# Antibody variants against a phage tail protein

The target is a phage tail protein, or possibly one domain of it. The site combines helices and loops, presenting both hydrophobic and charged side chains to an antibody Fv.

Target sequence: MTNYTTIAGDMWDGIAYKTLGDETYTDKIIKANPEFRRLFVFPAGIVLNIPDPEPRVAGGLPPWKRGQG

Starting design: VH: EVQLVQSGAEVKKPGSSVKVSCKASGGSFSYSYISWVRQAPGQGLEWMGVILPKFGITDYAQKFQGRVTITADESTSTAYMELSSLRSEDTAVYYCARTLLDRSDKYGYYWGQGTLVTVSS VL: NFMLTQPHSVSESPGKTVTISCTRSSGNSIEFYVQWYQQRPGSAPTTVIYRNKPLSSGVPDRFSGSIDSSSNSASLTISGLKTEDEADYYCQSYDISKQRWVFGGGTKLTVL

Folding the sequences together gives this model.
């Protein structure tokens, strides 16, 4: 877990992108910070717990690239 | 390419309900914010509410609280806005709008084509 | 809720610069950010400024946004005006304390 302090105007998908590189991590961040789950737009200064990303899987290719060799 | 395609125009009687659809293509539907905004004839834009589809988390403008329901279906990438107890002043063009994260640290904000809802007896 | 006040109309000649204001009616020193939308007659709105930054994709560099926190105002500036810029322009901001989006009343830009 690491910490992220929000800036005014942050939204969940942008926070996920800035902290974990992909907006699909939004659900993991919300689950780690359930007291803020109802916020759509953040004020500045909210400290969020950012879970560690899962380790990269063997092979390293996204699914849509595997058929190309 | 990001597109939002809304259902067709509707004519409704006072006291009835309307449900407008907004099908999204391109980008991640489930993790983007979908807002609904309306515009009465000759008037400005009025925010109605928002949904984050992944969790079904919604927020509504106070004016519409109790009459509006915003939902989303992740499997069809479609958001819905239902407005009940319609009155003549609900005659408007209803727009959906989608915030889409641009990977170059910029957000896109994309609008559907609009759906005219006419409420008349 | 706060209100966002825009002038009803502004006009300026082709090639010149126009500024459209958006003033927050009340509030404390909370930070604020502004979107700007362009709407041509009979069309859906399009985004020209998002969170005080110029764009969406395809928006000319001559469109810019600014914030003046001391006066609780935002401005859309369009330089090198073209006749195709004639449209209605809406500001929008988020009231963080009420968790609500708010639109300005809109400004009709005429290019004469």
């Amino acid at each position: 877990m690491t910490n992220y302090t929000t800036i005014a105007g942050d939204m969940w998908d942008g926070i996920a992108y800035k902290t974990l590189g992909d907006e699909t991590y939004t659900d993991k961040i919300i689950k780690a910070n359930p007291e803020f789950r109802r916020l759509f737009v953040f004020p500045a200064g909210i400290v969020l717990n950012i879970p560690d990303p899962e380790p990269r899987v063997a092979g390293g290719l996204p699914p849509w690239k595997r058929g190309q060799g | 390419e990001v597109q939002l395609v809304q259902s067709g125009a509707e004519v409704k009687k006072p006291g009835s309900s309307v449900k407008v659809s907004c099908k999204a293509s391109g980008g991640s539907f489930s993790y983007s914010y979908i807002s609904w905004v309306r515009q009465a004839p000759g008037q400005g834009l009025e925010w109605m509410g928002v949904i984050l589809p992944k969790f079904g988390i919604t927020d509504y403008a106070q004016k519409f609280q109790g009459r509006v329901t915003i939902t989303a279906d992740e499997s069809t990438s479609t958001a819905y806005m239902e407005l009940s107890s319609l009155r003549s002043e609900d005659t408007a063009v209803y727009y959906c709008a989608r915030t889409l994260l641009d990977r170059s640290d910029k957000y896109g904000y994309y609008w559907g084509q609009g759906t005219l809802v006419t409420v008349s007896s | 809720n706060f209100m966002l006040t825009q002038p009803h109309s502004v006009s300026e000649s082709p090639g010149k610069t126009v500024t459209i204001s958006c003033t927050r009616s009340s509030g404390n020193s909370i930070e604020f950010y502004v979107q700007w939308y362009q709407q041509r007659p009979g069309s859906a709105p399009t985004t020209v400024i998002y969170r005080n930054k110029p764009l969406s994709s395809g928006v000319p560099d001559r469109f810019s946004g600014s914030i003046d926190s001391s006066s609780n105002s935002a401005s859309l500036t369009i330089s090198g005006l073209k006749t195709e810029d004639e449209a209605d322009y809406y500001c929008q901001s988020y009231d963080i304390s009420k968790q609500r989006w708010v639109f300005g009343g809109g400004t009709k830009l005429t290019v004469l």

Numbering is sequential along each chain. All structures and outcomes come from comparing computed models, and none is measured. Each step alters the working design, the best variant so far, and a replacement is carried forward only where stated.

## The target's loops and their antibody partners

Q: What does heavy-chain V50F do in CDR-H2?

A: It is predicted to weaken binding. Valine rests against target Phe40, and the larger phenylalanine may crowd it, though the variant cannot be placed reliably enough to tell.

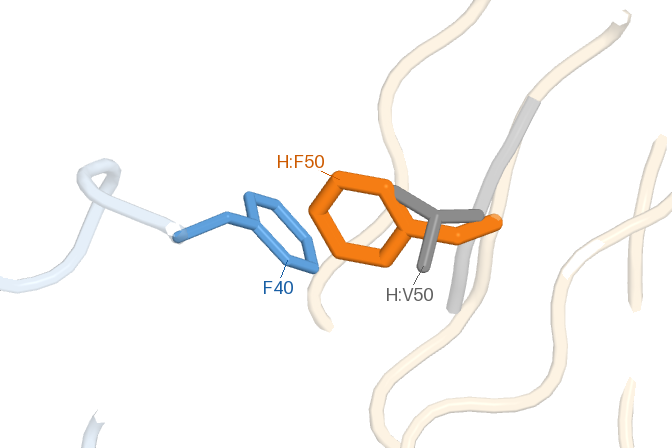
Heavy-chain V50F overlaid on the earlier pose near target Phe40, with the old side chain gray, the new orange and the target blue. Only one of the repeated predictions is pictured each time, with dashes for its possible hydrogen bonds; the text follows the consensus of the predictions, so the two can differ.

Q: How does light-chain Y33L fare in CDR-L1?

A: It is predicted to boost binding greatly and joins the working design. Tyrosine lies against target Gly9, whereas leucine only grazes Ala8 and Gly9. The benefit may be indirect: heavy-chain Thr99 and Tyr107 now meet target Met11, and Tyr107 hydrogen-bonds to target Asp13.

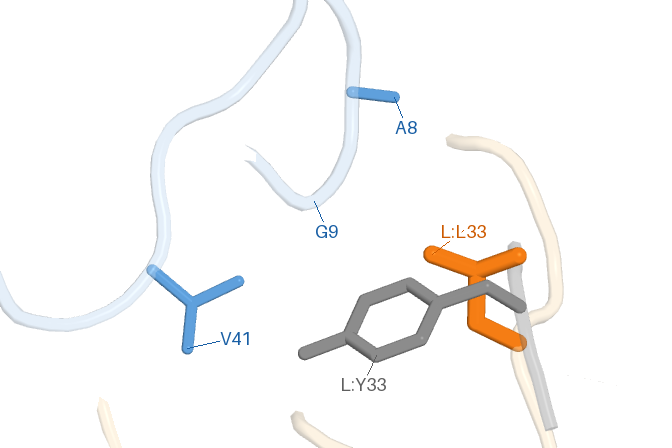
Light-chain Y33L with target Ala8, Gly9 and Val41.

Q: What follows from heavy-chain T58D in CDR-H2?

A: The modelled interaction gets much weaker. Threonine skims target Arg38 and Phe40. Aspartate gains a backbone hydrogen bond to Arg38, but the pose shifts, separating light-chain Arg51 from target Gly9 and heavy-chain Leu101 from target Asp13. Those losses probably outweigh the new bond.

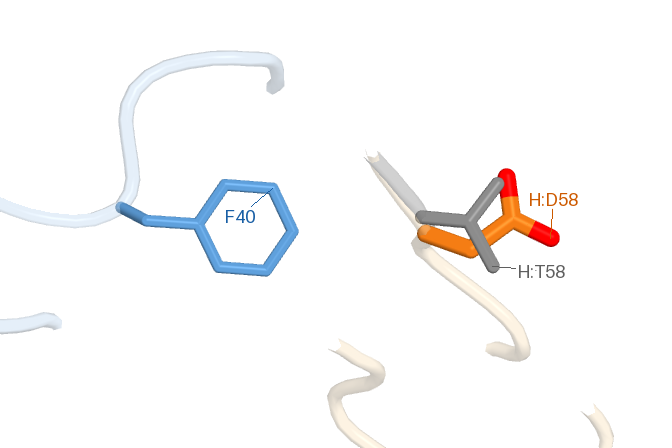
Heavy-chain T58D beside target Phe40.

## CDR-H1 and the helical surface

Q: What is the effect of heavy-chain S32K?

A: It is predicted to diminish binding. Serine hardly reaches target Asp13, while lysine forms salt bridges with Asp13 and Glu23. However, heavy-chain Ser28 loses Glu23, and heavy-chain Tyr107 stops packing against target Met11 and Asp13. Pairing charges apparently costs more here than it returns.

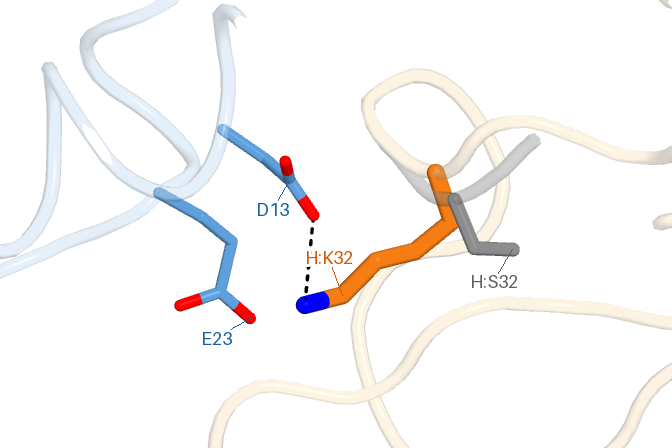
Heavy-chain S32K with target Asp13 and Glu23.

Q: How does heavy-chain Y31R compare?

A: It is predicted to weaken binding sharply. Tyrosine lies across target Glu23, Thr24 and Thr26, and the arginine variant has no dependable pose. A broad ring may suit this patch better than a flexible, charged chain.

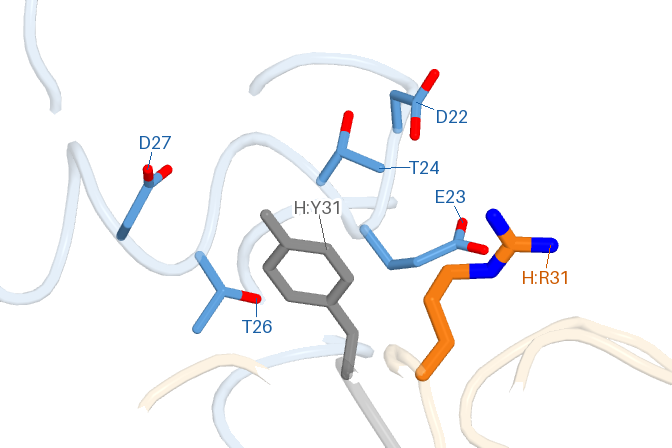
Heavy-chain Y31R overlaid on the earlier pose near target Glu23, Thr24 and Thr26.

## Around target Phe40 and Ala8

Q: What does heavy-chain D59N change in CDR-H2?

A: The modelled interaction gets stronger, and the replacement is kept. Asparagine touches target Phe40 more lightly than aspartate, but heavy-chain Tyr33 gains a hydrogen bond to the Phe40 backbone. A neutral amide may be easier to accommodate than a charge beside this hydrophobic ring.

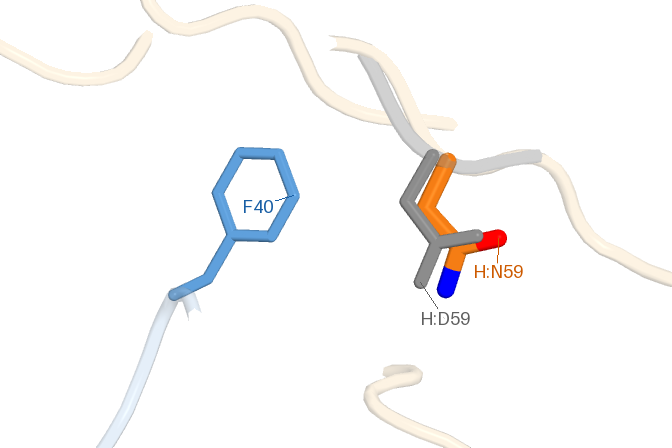
Heavy-chain D59N beside target Phe40.

Q: What happens when light-chain L33G removes a CDR-L1 side chain?

A: Predicted binding stays about level, and leucine remains. Glycine gives up leucine's contact with target Ala8, which light-chain Glu31 also loses. In possible compensation, light-chain Phe32 reaches target Ala8 and Val41, and heavy-chain Ile57 reaches target Arg37.

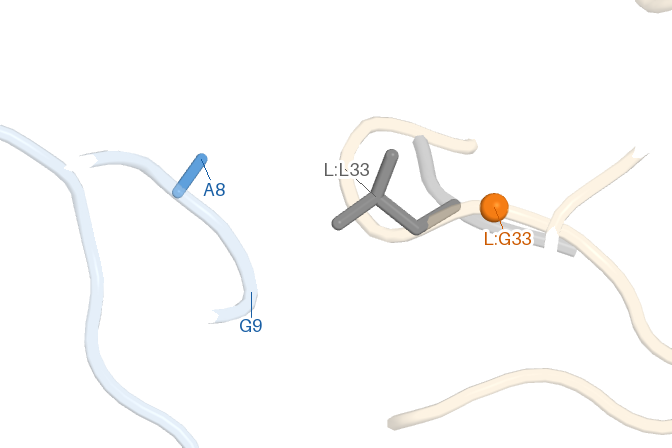
Light-chain L33G with target Ala8 and Gly9.

Q: How does heavy-chain I51W fare in CDR-H2?

A: It is predicted to diminish binding greatly. Both residues merely brush target Phe40. Although heavy-chain Phe55 and Arg103 gain packing, heavy-chain Tyr107 loses target Met11 and its hydrogen bonds to target Asp13 and Gly14. The bulky indole may disturb neighboring loops.

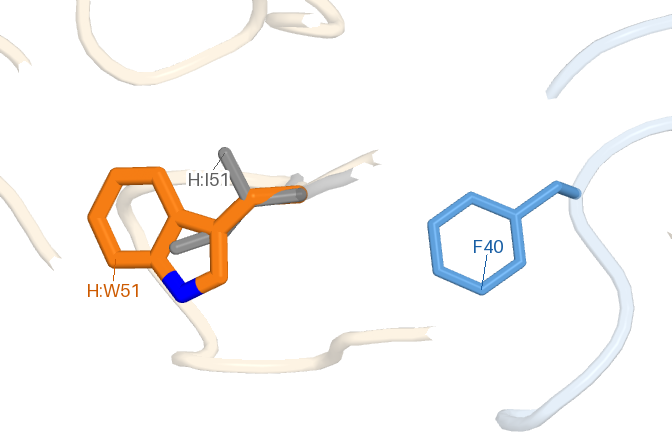
Heavy-chain I51W near target Phe40.

## CDR-H3 and CDR-L1

Q: What does heavy-chain R103Y do in CDR-H3?

A: The modelled interaction gets weaker. Arginine makes a backbone hydrogen bond to target Tyr17 and a salt bridge with target Glu23. Tyrosine holds no stable contact, suggesting that even the backbone is less well placed.

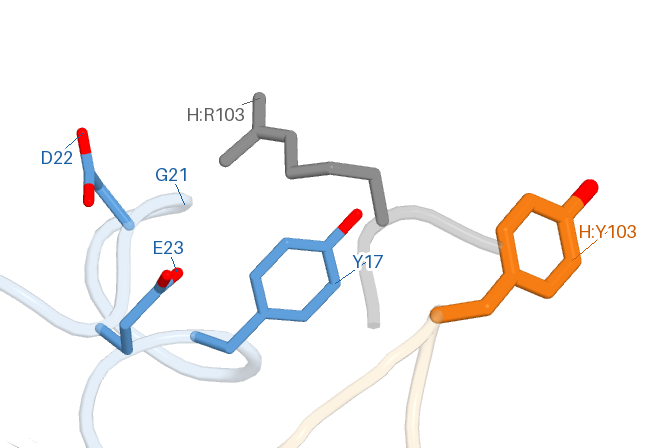
Heavy-chain R103Y with target Tyr17, Asp22 and Glu23.

Q: What comes of light-chain E31P in CDR-L1?

A: This step is predicted to weaken binding. Proline keeps glutamate's contact with target Ala8, and heavy-chain Arg103 gains packing against target Tyr17. Yet heavy-chain Tyr107 loses its Met11 packing and both hydrogen bonds to the target. Proline's rigid backbone may alter how the antibody sits.

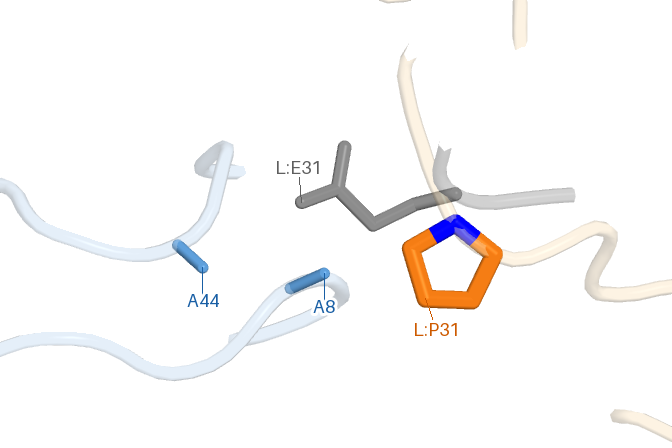
Light-chain E31P with target Ala8 and Ala44.

Q: What is the effect of heavy-chain D105G in CDR-H3?

A: It is predicted to strengthen binding and enters the working design. Both residues only skim target Tyr17, and heavy-chain Thr99 loses target Met11, so the contacts do not explain the gain. Glycine may relax the loop or relieve repulsion from an acidic surface.

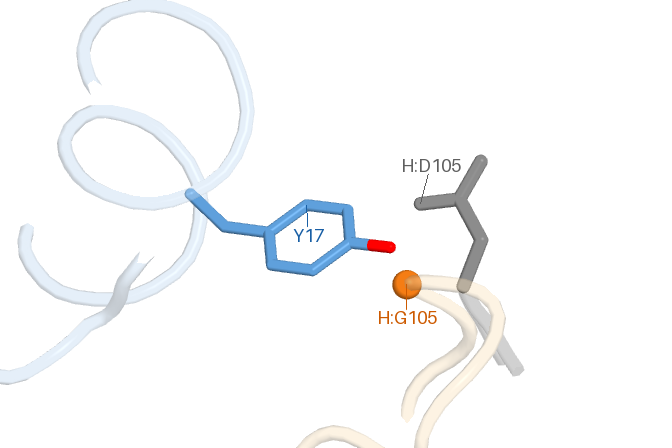
Heavy-chain D105G near target Tyr17.

Q: What does light-chain L33K do by adding a charge?

A: The modelled interaction is essentially unchanged. Leucine grazes target Ala8 and Gly9, lysine only Ala8, and heavy-chain Leu101 loses target Asp13. The charge probably stays exposed to solvent.

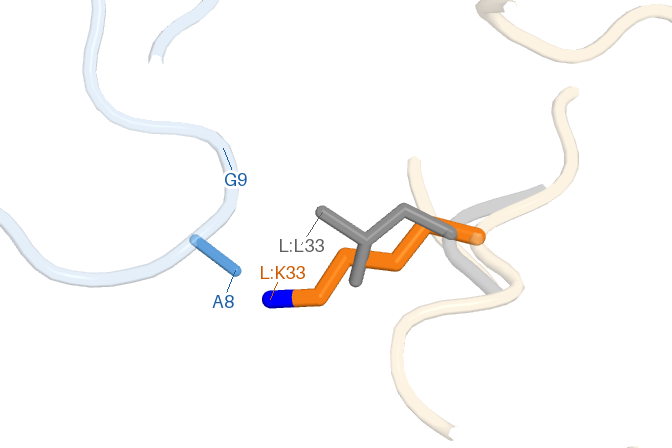
Light-chain L33K with target Ala8 and Gly9.

Q: What happens when light-chain L33Y restores the starting residue?

A: Predicted binding holds about steady, so leucine stays. Both residues lightly touch target Ala8 and Gly9, while heavy-chain Ser28 and Tyr31 lose target Glu23. The large earlier gain from Y33L therefore seems to depend on the surrounding sequence.

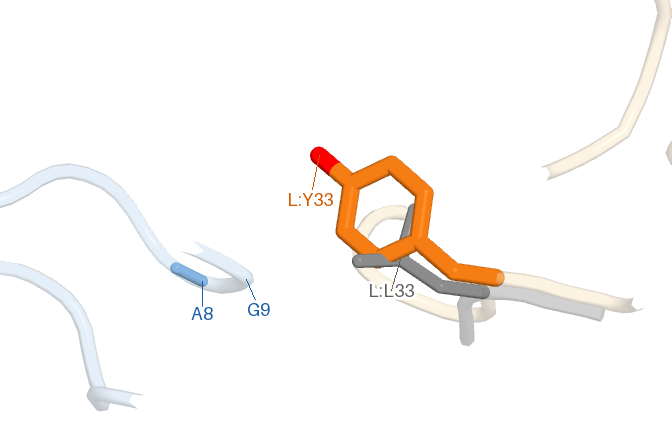
Light-chain L33Y with target Ala8 and Gly9.

Q: How does heavy-chain R103S compare?

A: It leaves predicted binding much the same, although heavy-chain Tyr31 loses target Glu23. In this working design arginine already lacks its salt bridge, and serine preserves the backbone hydrogen bond to target Tyr17. That bond, lost with tyrosine, may matter more than charge.

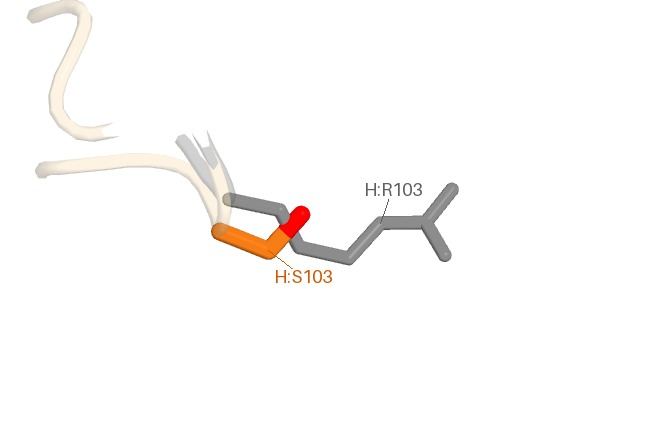
Heavy-chain R103S, with no target residue close enough to draw.

Q: What does light-chain L33F change?

A: The modelled interaction is about as strong as before. Phenylalanine settles against target Ala8 and Gly9, which leucine only brushes. These small residues may offer too little surface to reward a ring.

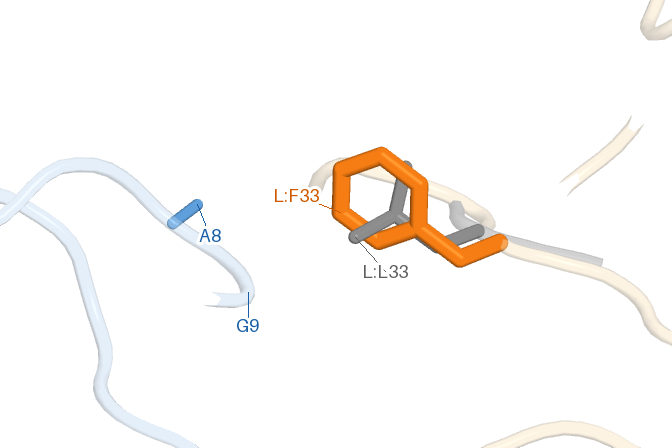
Light-chain L33F with target Ala8 and Gly9.

## CDR-H2 beside target Arg38

Q: What follows from heavy-chain I57Y?

A: Predicted binding hardly moves. Tyrosine keeps isoleucine's contact with target Phe40 and adds Arg37 and Arg38. Heavy-chain Phe55 meanwhile loses target Lys31, perhaps cancelling any benefit.

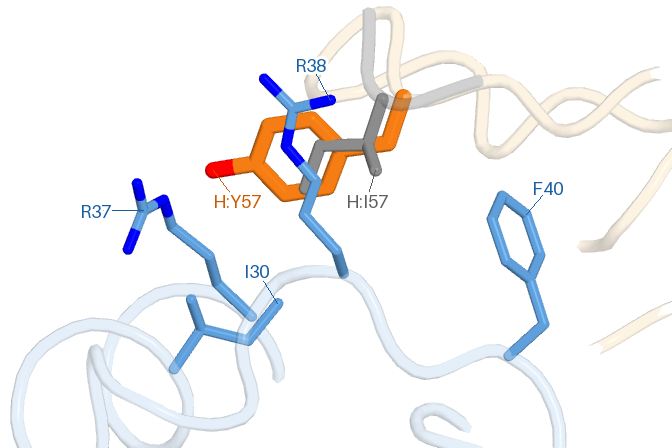
Heavy-chain I57Y with target Ile30, Arg37, Arg38 and Phe40.

Q: How does heavy-chain T58W fare?

A: It is predicted to diminish binding. Threonine grazes target Arg38 and Phe40, tryptophan only Phe40. Heavy-chain Leu52 and Thr99 gain target Trp12 and Met11 respectively, so the contacts leave the decline unexplained. Since aspartate also fares worse, threonine may support the local backbone shape.

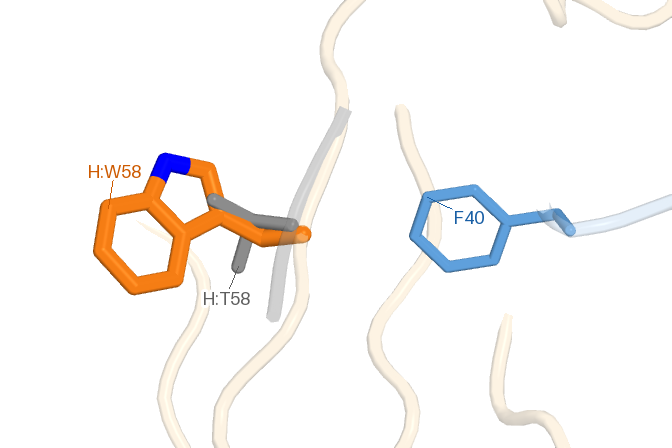
Heavy-chain T58W beside target Phe40.

## The whole interface

The best design overall carries light-chain Y33L + heavy-chain D59N + heavy-chain D105G. Its interface is confidently modelled, and it is predicted to bind far more strongly than the start.

Final design: VH: EVQLVQSGAEVKKPGSSVKVSCKASGGSFSYSYISWVRQAPGQGLEWMGVILPKFGITNYAQKFQGRVTITADESTSTAYMELSSLRSEDTAVYYCARTLLDRSGKYGYYWGQGTLVTVSS VL: NFMLTQPHSVSESPGKTVTISCTRSSGNSIEFLVQWYQQRPGSAPTTVIYRNKPLSSGVPDRFSGSIDSSSNSASLTISGLKTEDEADYYCQSYDISKQRWVFGGGTKLTVL

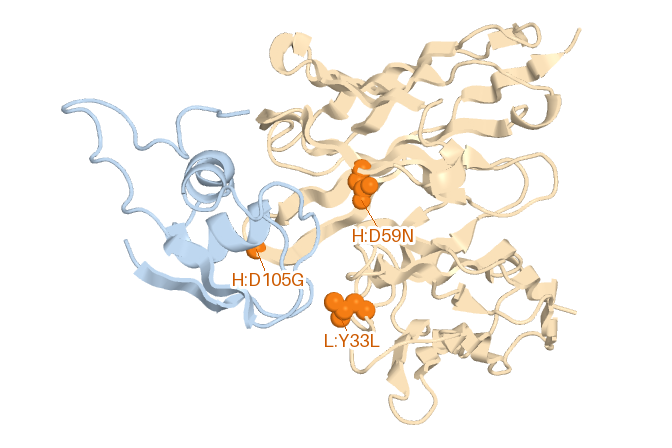
The final complex, with the target pale blue, the binder pale orange and side chains that differ from the start as orange spheres.

The predictions favor uncharged side chains around target Phe40: heavy-chain Tyr33, a compact Val50, isoleucine or tyrosine at 57, and Asn59. Light-chain Tyr94, Ile96 and Trp101 add hydrophobic cover along the same target loop, while light-chain Gln99 hydrogen-bonds to its backbone, though no step varies these four.

On the helical surface, the models favor an aromatic heavy-chain Tyr31, a heavy-chain Tyr107 positioned to reach target Met11, Asp13 and Gly14, and a backbone hydrogen bond from heavy-chain position 103 to target Tyr17. Glycine is preferred to aspartate at heavy-chain 105, while light-chain 33 accepts varied side chains in the later designs.

The predictions disfavor large aromatic replacements at heavy-chain 50, 51, 58 and 103, along with heavy-chain Arg31, Lys32 and Asp58 and light-chain Pro31. They favor preserving the existing contacts over adding a salt bridge or hydrogen bond that displaces them.